Biochemist: Which surface does this nanobody cover on its target, a glyoxalase/fosfomycin resistance/dioxygenase domain-containing protein?

The target is: MVTVQPYLNFKGTTEAAFTFYKSVFGGEFIAMQRFKDTPEGARLPAHEQDKIMHAALAIGKNTVLMATDALESAGHQVQEGTNFHLSLQVESEQEADALFAALAEGGKVNMPLQSTFWGDYFGMLQDRFGIQWMISYTYPVAVGQTASDQQAGTVV

The starting nanobody is: QLQLVESGGGLVQPGGSLRLSCEASGFIGRPYLGGWYRQAPGKQRELVAFIFNPFITLYADSVKGRFTISRDNAKNTVYLQMNSLRPEDTAIYYCAAYILEGGKWPEYWGKGTPVTVSS

Modelled complex:
């Protein structure tokens, strides 16, 4: 069975971002490896040695969030884009409100959390590290309706 | 057990090319760092190229622009493409793999493959 895991790139803020994500989601760091802690990391420019070679944070039931810092000395370019989001499916409006408020701190709200015509409590934001998020809670199916009826109206 | 097998060395004229391969076997689903090193007669072993992750590689100044390290995860193989070879590149080339264990990077080495650049 195929699974999909987010792998992010930052310009040197991976540790700060993942510390923030841990404070928001909870979970455990699986990895937080600095270039300097590897056999050849000392050959990098001094200001790059403390940057993150690989970070992994287990969040939720089945998701591992991963990232690497880009190194200027290696010509690694990172450009923030608008063509994707990380979508969080949550189990209540209260959970949605808490996650949205925490993630949006220092960032930009693109769409406030609100009830939608397709049956979700939904919002969109860009966090202070430039990562775009969707938060969605799907309301329970009403008596006499099926999950298929509700999903037919979902745009996410 | 982890084993590293180098291949692709040999005799080549100056300006020629070689592609070295290092096939790793015996590790299970664990990320590893890979590198190529060389030792010329009467000299200390020196780093040639190193892969930290899919985005970040490191090269010795003497080989930048001529050598390219790459990795094929499906084959567990690290490659060194050596172009525009010079007599100074003559050495035994060793591959190394480093696997994270308990916060450390124990190293594993191949036996080496000789490369001779001579007219």
């Amino acid at each position: 069975m195929v699974t999909v895991q987010p792998y992010l790139n930052f310009k040197g803020t991976t540790e700060a971002a993942f510390t923030f994500y841990k404070s928001v989601f909870g979970g455990e760091f699986i990895a937080m490896q600095r270039f300097k802690d590897t056999p050849e990391g000392a050959r990098l420019p001094a200001h790059e040695q403390d940057k993150i070679m690989h970070a992994a944070l287990a969040i939720g039931k089945n998701t591992v969030l991963m990232a690497t810092d880009a190194l200027e000395s290696a010509g690694h370019q990172v450009q923030e884009g608008t063509n994707f989001h990380l979508s969080l499916q949550v189990e209540s409006e209260q959970e949605a409100d808490a996650l949205f408020a925490a993630l949006a701190e220092g960032g930009k709200v693109n769409m406030p959390l609100q009830s939608t015509f397709w049956g979700d409590y939904f919002g969109m934001l860009q966090d202070r590290f430039g990562i775009q998020w969707m938060i969605s809670y799907t309301y329970p199916v009403a008596v006499g309706q099926t999950a298929s009826d509700q999903q037919a109206g979902t745009v996410v | 057990q982890l084993q590293l097998v180098e291949s692709g060395g040999g005799l080549v004229q100056p300006g020629g090319s070689l592609r070295l391969s290092c096939e790793a076997s015996g590790f299970i689903g664990r990320p590893y760092l890979g590198g190529w090193y060389r030792q010329a007669p009467g000299k200390q072993r020196e780093l040639v190229a190193f892969i930290f992750n899919p985005f970040i590689t490191l090269y010795a100044d003497s080989v930048k622009g001529r050598f390219t390290i790459s990795r094929d995860n499906a084959k567990n193989t690290v490659y060194l493409q050596m172009n525009s070879l010079r007599p100074e590149d003559t050495a035994i080339y060793y591959c190394a793999a480093y696997i994270l264990e308990g916060g450390k990077w124990p190293e594993y080495w191949g036996k080496g493959t000789p490369v001779t650049v001579s007219s």

Structural biologist: Mainly the target's helices and loop from Phe35 to Leu44, Met53 on a strand, and a patch from Thr68 to His76. Numbering is sequential along each chain, not by an antibody scheme. All structures and outcomes here are predictions, untested by experiment.

Biochemist: Take leucine in place of both Phe52 and Tyr98 in the binder. Phe52 touches target Phe35, Thr38, Glu40, Gly41, Leu44 and Met53; Tyr98 touches target Pro39. True or false: this variant binds less tightly than the start.

Structural biologist: True, far less tightly in the prediction, and no reliable pose emerges. Leucine may fill too little of the space the rings leave. The start remains our baseline.

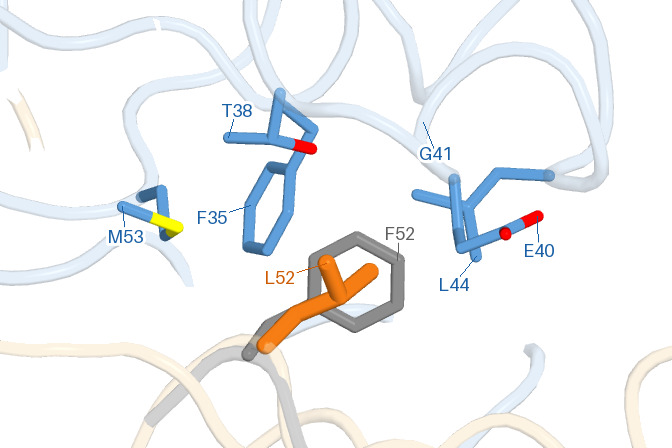
Leucine in place of Phe52, overlaid on the earlier pose, with the old side chain gray, the new orange, and target Phe35, Glu40 and Met53 among the blue residues. Here and below, any dashes link polar atoms that lie close in one sampled model; the description keeps to bonds found in a majority of the models.

Biochemist: Rank threonine in place of Ile56, plus glutamate in place of Thr57, against the baseline. In CDR2, Ile56 meets target Phe35, Leu71, Ala74 and His76, while Thr57 grazes Ala74.

Structural biologist: The variant is predicted to be stronger and becomes the baseline. Thr56 keeps only target Phe35 and Leu71, and Glu57 still grazes Ala74, so the contacts don't explain the gain.

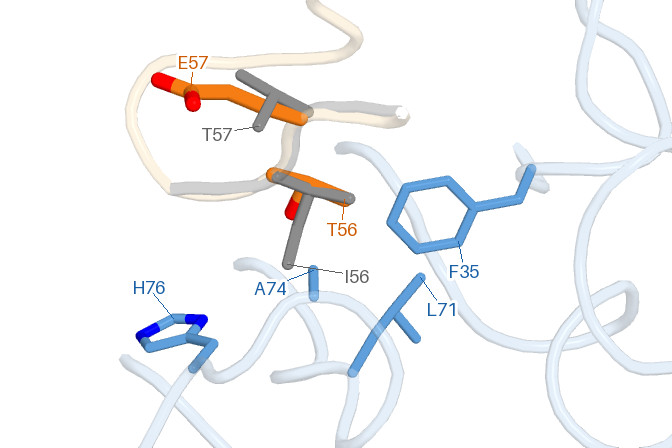
Threonine in place of Ile56 and glutamate in place of Thr57, near target Phe35, Leu71, Ala74 and His76.

Biochemist: Does isoleucine in place of Thr56, with histidine in place of Tyr98, improve binding? Thr56 rests on target Phe35 and Leu71, Tyr98 on target Pro39.

Structural biologist: No, predicted binding worsens. Ile56 regains target Ala74 and His76, and His98 keeps Pro39. Touching more need not help, though either substitution could be responsible.

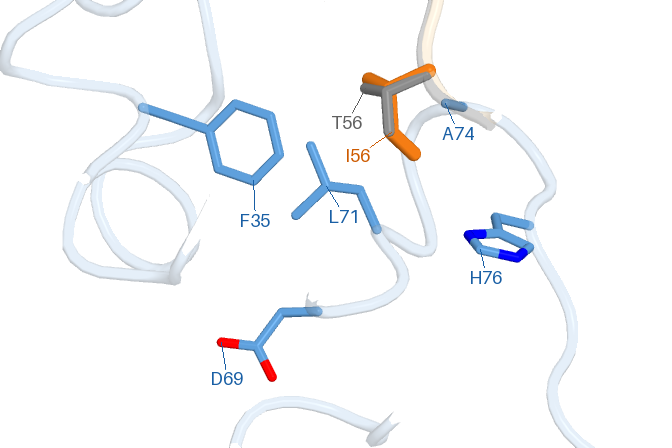
Isoleucine in place of Thr56, near target Phe35, Leu71, Ala74 and His76.

Biochemist: Would ordering phenylalanine in place of Leu33, with aspartate in place of Asn53, give me a better binder? Leu33 in CDR1 contacts target Thr38 and Met53; binder Asn53 hydrogen-bonds to that methionine's backbone.

Structural biologist: No, a far worse one is expected, with no dependable placement. The ring may crowd the site, or aspartate may fail because its side chain cannot donate a hydrogen bond.

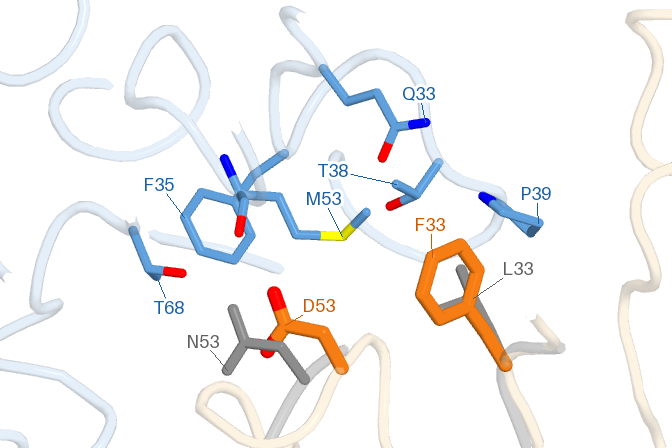
Phenylalanine in place of Leu33 and aspartate in place of Asn53, overlaid on the earlier pose near target Thr38 and Met53.

Biochemist: I'm tempted to drop isoleucine in place of Pro106, a CDR3 residue without lasting target contact. Would I miss a better binder?

Structural biologist: No, modelled binding is about the same, so the baseline stands. Ile106 makes no steady contact either, and binder Trp105 loses target Met53 at no evident cost.

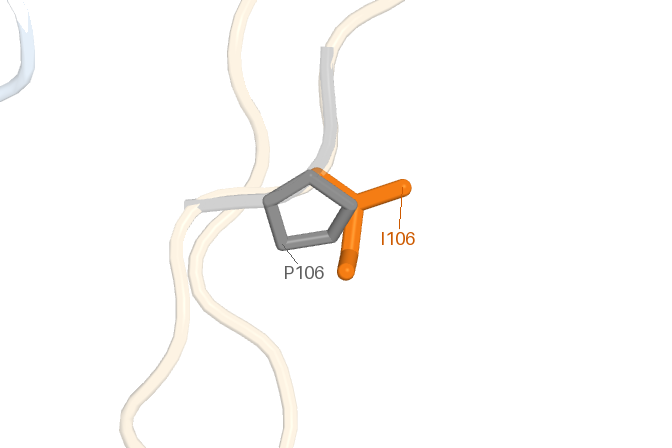
Isoleucine in place of Pro106, with no target residue close enough to draw.

Biochemist: Consider asparagine in place of Phe52 and threonine in place of Leu100. Phe52 sits among target Phe35, Leu44, Met53 and their neighbours; Leu100 brushes target Gln33. True or false: binding weakens.

Structural biologist: True, predicted binding falls sharply, and the pose is uncertain. A small polar amide probably suits that largely hydrophobic patch poorly, although its effect isn't isolated.

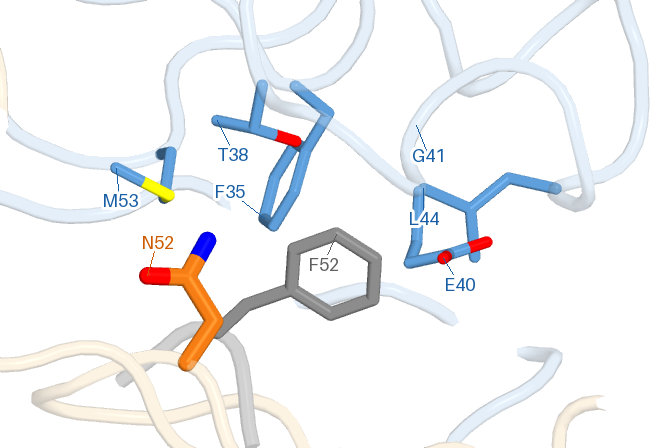
Asparagine in place of Phe52, overlaid on the earlier pose near target Phe35, Leu44 and Met53.

Biochemist: How does glutamate in place of Phe52, with methionine in place of Asn53, rank against the baseline? The originals cover that same patch and bond to the backbone of target Met53.

Structural biologist: The baseline is computed to bind more strongly, and the variant cannot be confidently placed. Glutamate would bring negative charge near target Glu40, and methionine cannot reproduce the amide's hydrogen bond; either could hurt.

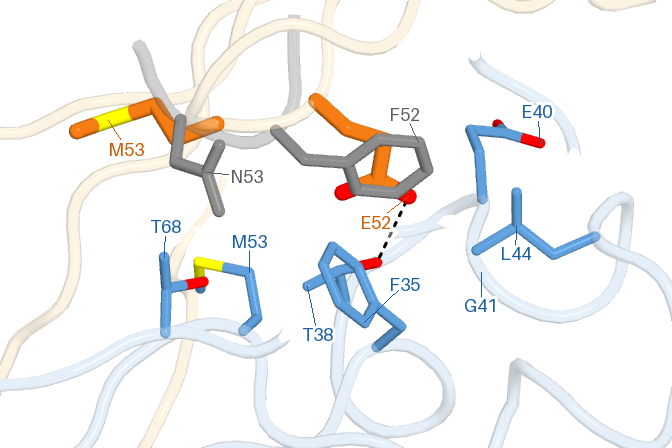
Glutamate in place of Phe52 and methionine in place of Asn53, near target Phe35, Glu40 and Met53.

Biochemist: Does glutamate in place of Pro31 improve binding? That CDR1 proline has no consistent target contact.

Structural biologist: Yes, by prediction, and this becomes the baseline. Glu31 has no consistent contact either, so the interface offers no explanation.

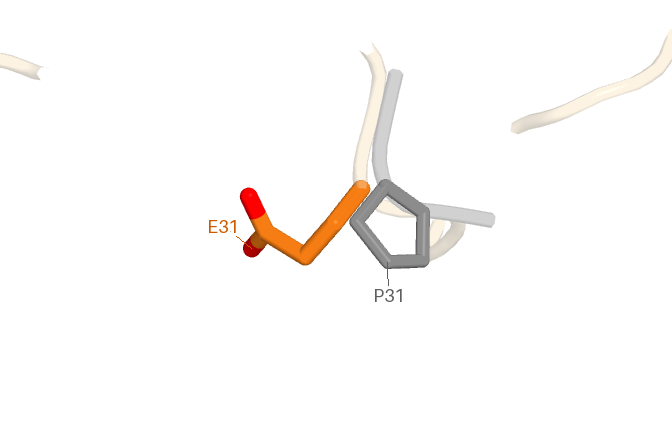
Glutamate in place of Pro31, with no target residue close enough to draw.

Biochemist: Would ordering isoleucine in place of Pro106, with aspartate in place of Glu107, get me a better binder? Neither CDR3 residue steadily touches the target.

Structural biologist: Yes, a better one is predicted, and both join the baseline. Neither gains a contact that explains it. Ile106 alone is neutral in the earlier background, which suggests Asp107 or the combination matters.

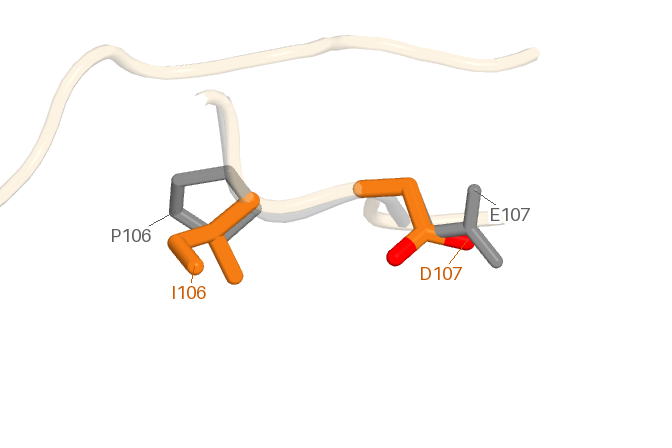
Isoleucine in place of Pro106 and aspartate in place of Glu107, with no target residue in drawing range.

Biochemist: Suppose I drop isoleucine in place of Leu58, paired with aspartate in place of Tyr98. Leu58 leans on target Arg43, Tyr98 on target Pro39. Am I missing an improvement?

Structural biologist: No, drop it; computed binding declines. Ile58 leaves Arg43 and only skims target Glu40, Leu44 and Ala74. Asp98 sits near Glu40, probably repelling it. Binder Leu47 and Phe52 lose target Glu40 and Thr38 respectively, and binder Trp105 trades its hydrogen bond to the backbone of target Asp37 for simple packing.

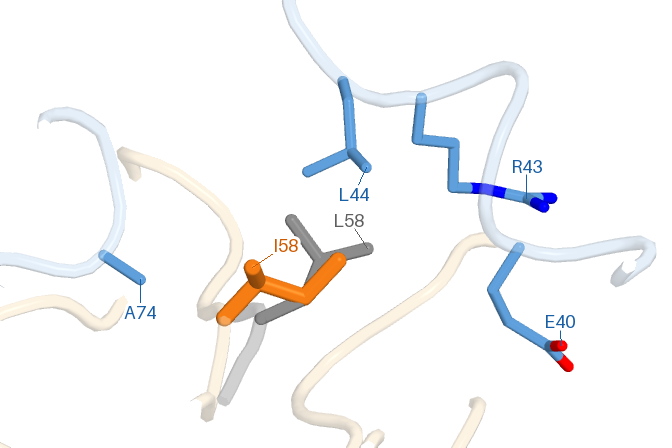
Isoleucine in place of Leu58, near target Glu40, Arg43, Leu44 and Ala74.

Biochemist: Take tyrosine in place of Leu33, which touches target Thr38 and Met53, and aspartate in place of Leu58, which touches target Arg43. True or false: this binds less tightly.

Structural biologist: True, and the predicted loss is large. Yet Asp58 forms a salt bridge with Arg43, and binder Tyr33 and Phe50 both add target Pro39, while Trp105 loses target Met53. Perhaps the bridge doesn't repay stripping water from the charges, or tyrosine is too bulky.

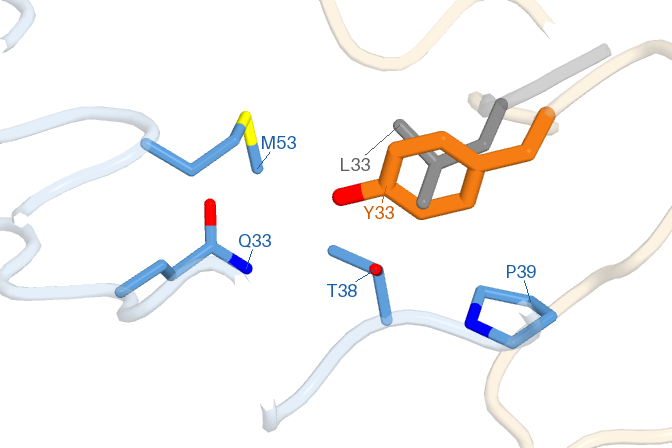
Tyrosine in place of Leu33, near target Thr38, Pro39 and Met53.

Biochemist: Rank alanine in place of Ile28, a CDR1 residue with no stable target contact, against the baseline.

Structural biologist: They look equivalent in the model, so Ile28 stays. Alanine finds no steady partner, and binder Trp105 again loses target Met53.

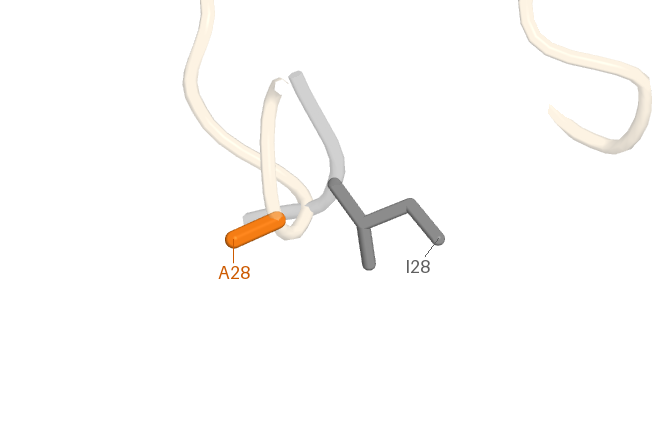
Alanine in place of Ile28, with no target residue in drawing range.

Biochemist: Does aspartate in place of Phe52, with isoleucine in place of Asn53, improve binding? The originals hold the patch around target Phe35 and the backbone of target Met53.

Structural biologist: No, predicted binding is far worse, with no trustworthy pose. A charge on a hydrophobic patch and a side chain unable to hydrogen-bond are both plausible causes.

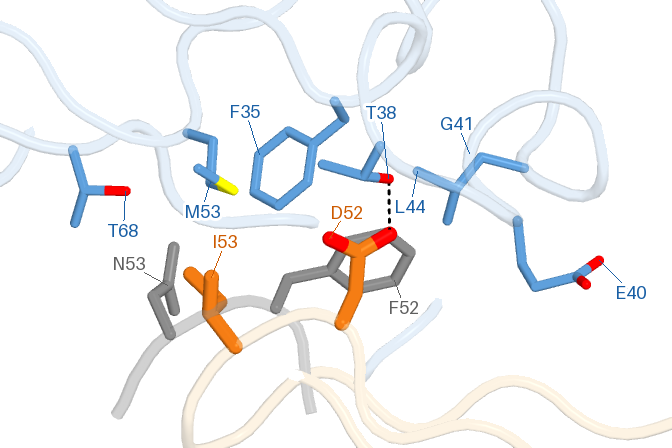
Aspartate in place of Phe52 and isoleucine in place of Asn53, near target Phe35, Glu40 and Met53.

Biochemist: Would ordering arginine in place of Ile99 give me a better binder? This CDR3 isoleucine lacks any persistent target contact.

Structural biologist: No, an equivalent one is expected, probably because arginine doesn't engage the target either. Ile99 stays.

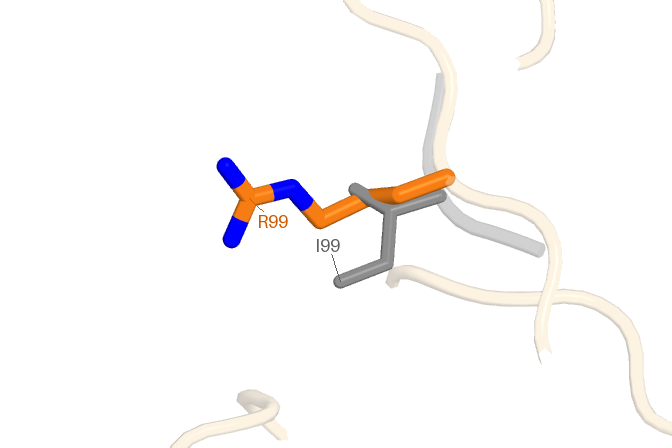
Arginine in place of Ile99, with no target residue close enough to draw.

Biochemist: I'm tempted to drop tyrosine in place of Trp105. The tryptophan bonds to the backbone of target Asp37 and lies against Thr38, Pro39 and Met53. Would I miss a better binder?

Structural biologist: No, predicted binding is about the same, so Trp105 stays. Tyr105 keeps only target Thr38 and Pro39, and binder Leu33 also loses target Met53. An aromatic ring against that loop may be enough.

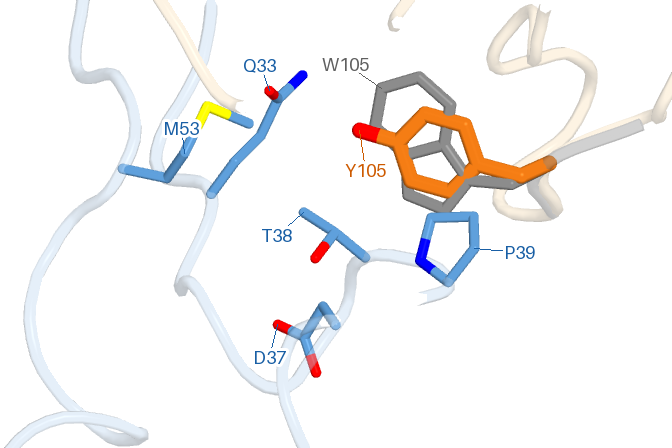
Tyrosine in place of Trp105, near target Asp37, Thr38, Pro39 and Met53.

Biochemist: Which design is best overall?

Structural biologist: The one carrying Glu31, Thr56, Glu57, Ile106 and Asp107. It is predicted to bind far better than the start, with moderate confidence in its interface.

Its sequence is: QLQLVESGGGLVQPGGSLRLSCEASGFIGREYLGGWYRQAPGKQRELVAFIFNPFTELYADSVKGRFTISRDNAKNTVYLQMNSLRPEDTAIYYCAAYILEGGKWIDYWGKGTPVTVSS

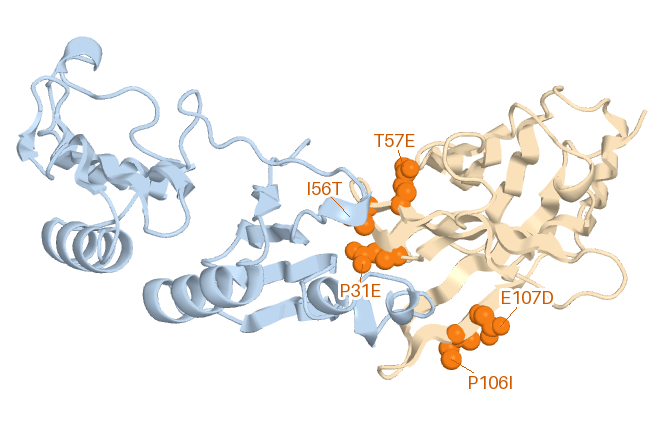
The final complex, with the target pale blue, the binder pale orange and side chains that differ from the start as orange spheres.

Biochemist: So what does this target want from a binder?

Structural biologist: The predictions favor aromatic Phe52 against target Phe35, Leu44 and Met53, with binder Asn53 bonding to that methionine's backbone. They favor leucines at binder positions 33 and 58, and rings at 98 and 105 over target Pro39, with tyrosine or tryptophan serving at 105. Framework Tyr37 and Leu47, with Phe50 of CDR2, surround target Glu40, though no variant probes them. Threonine with glutamate is preferred at binder positions 56 and 57, and further gains come from loop residues without steady contacts.

They disfavor variants with smaller or charged residues at binder position 52, replacements for Asn53, bulky rings at 33, or aspartate at 58 or 98. All of those come from paired substitutions, so individual blame remains an inference.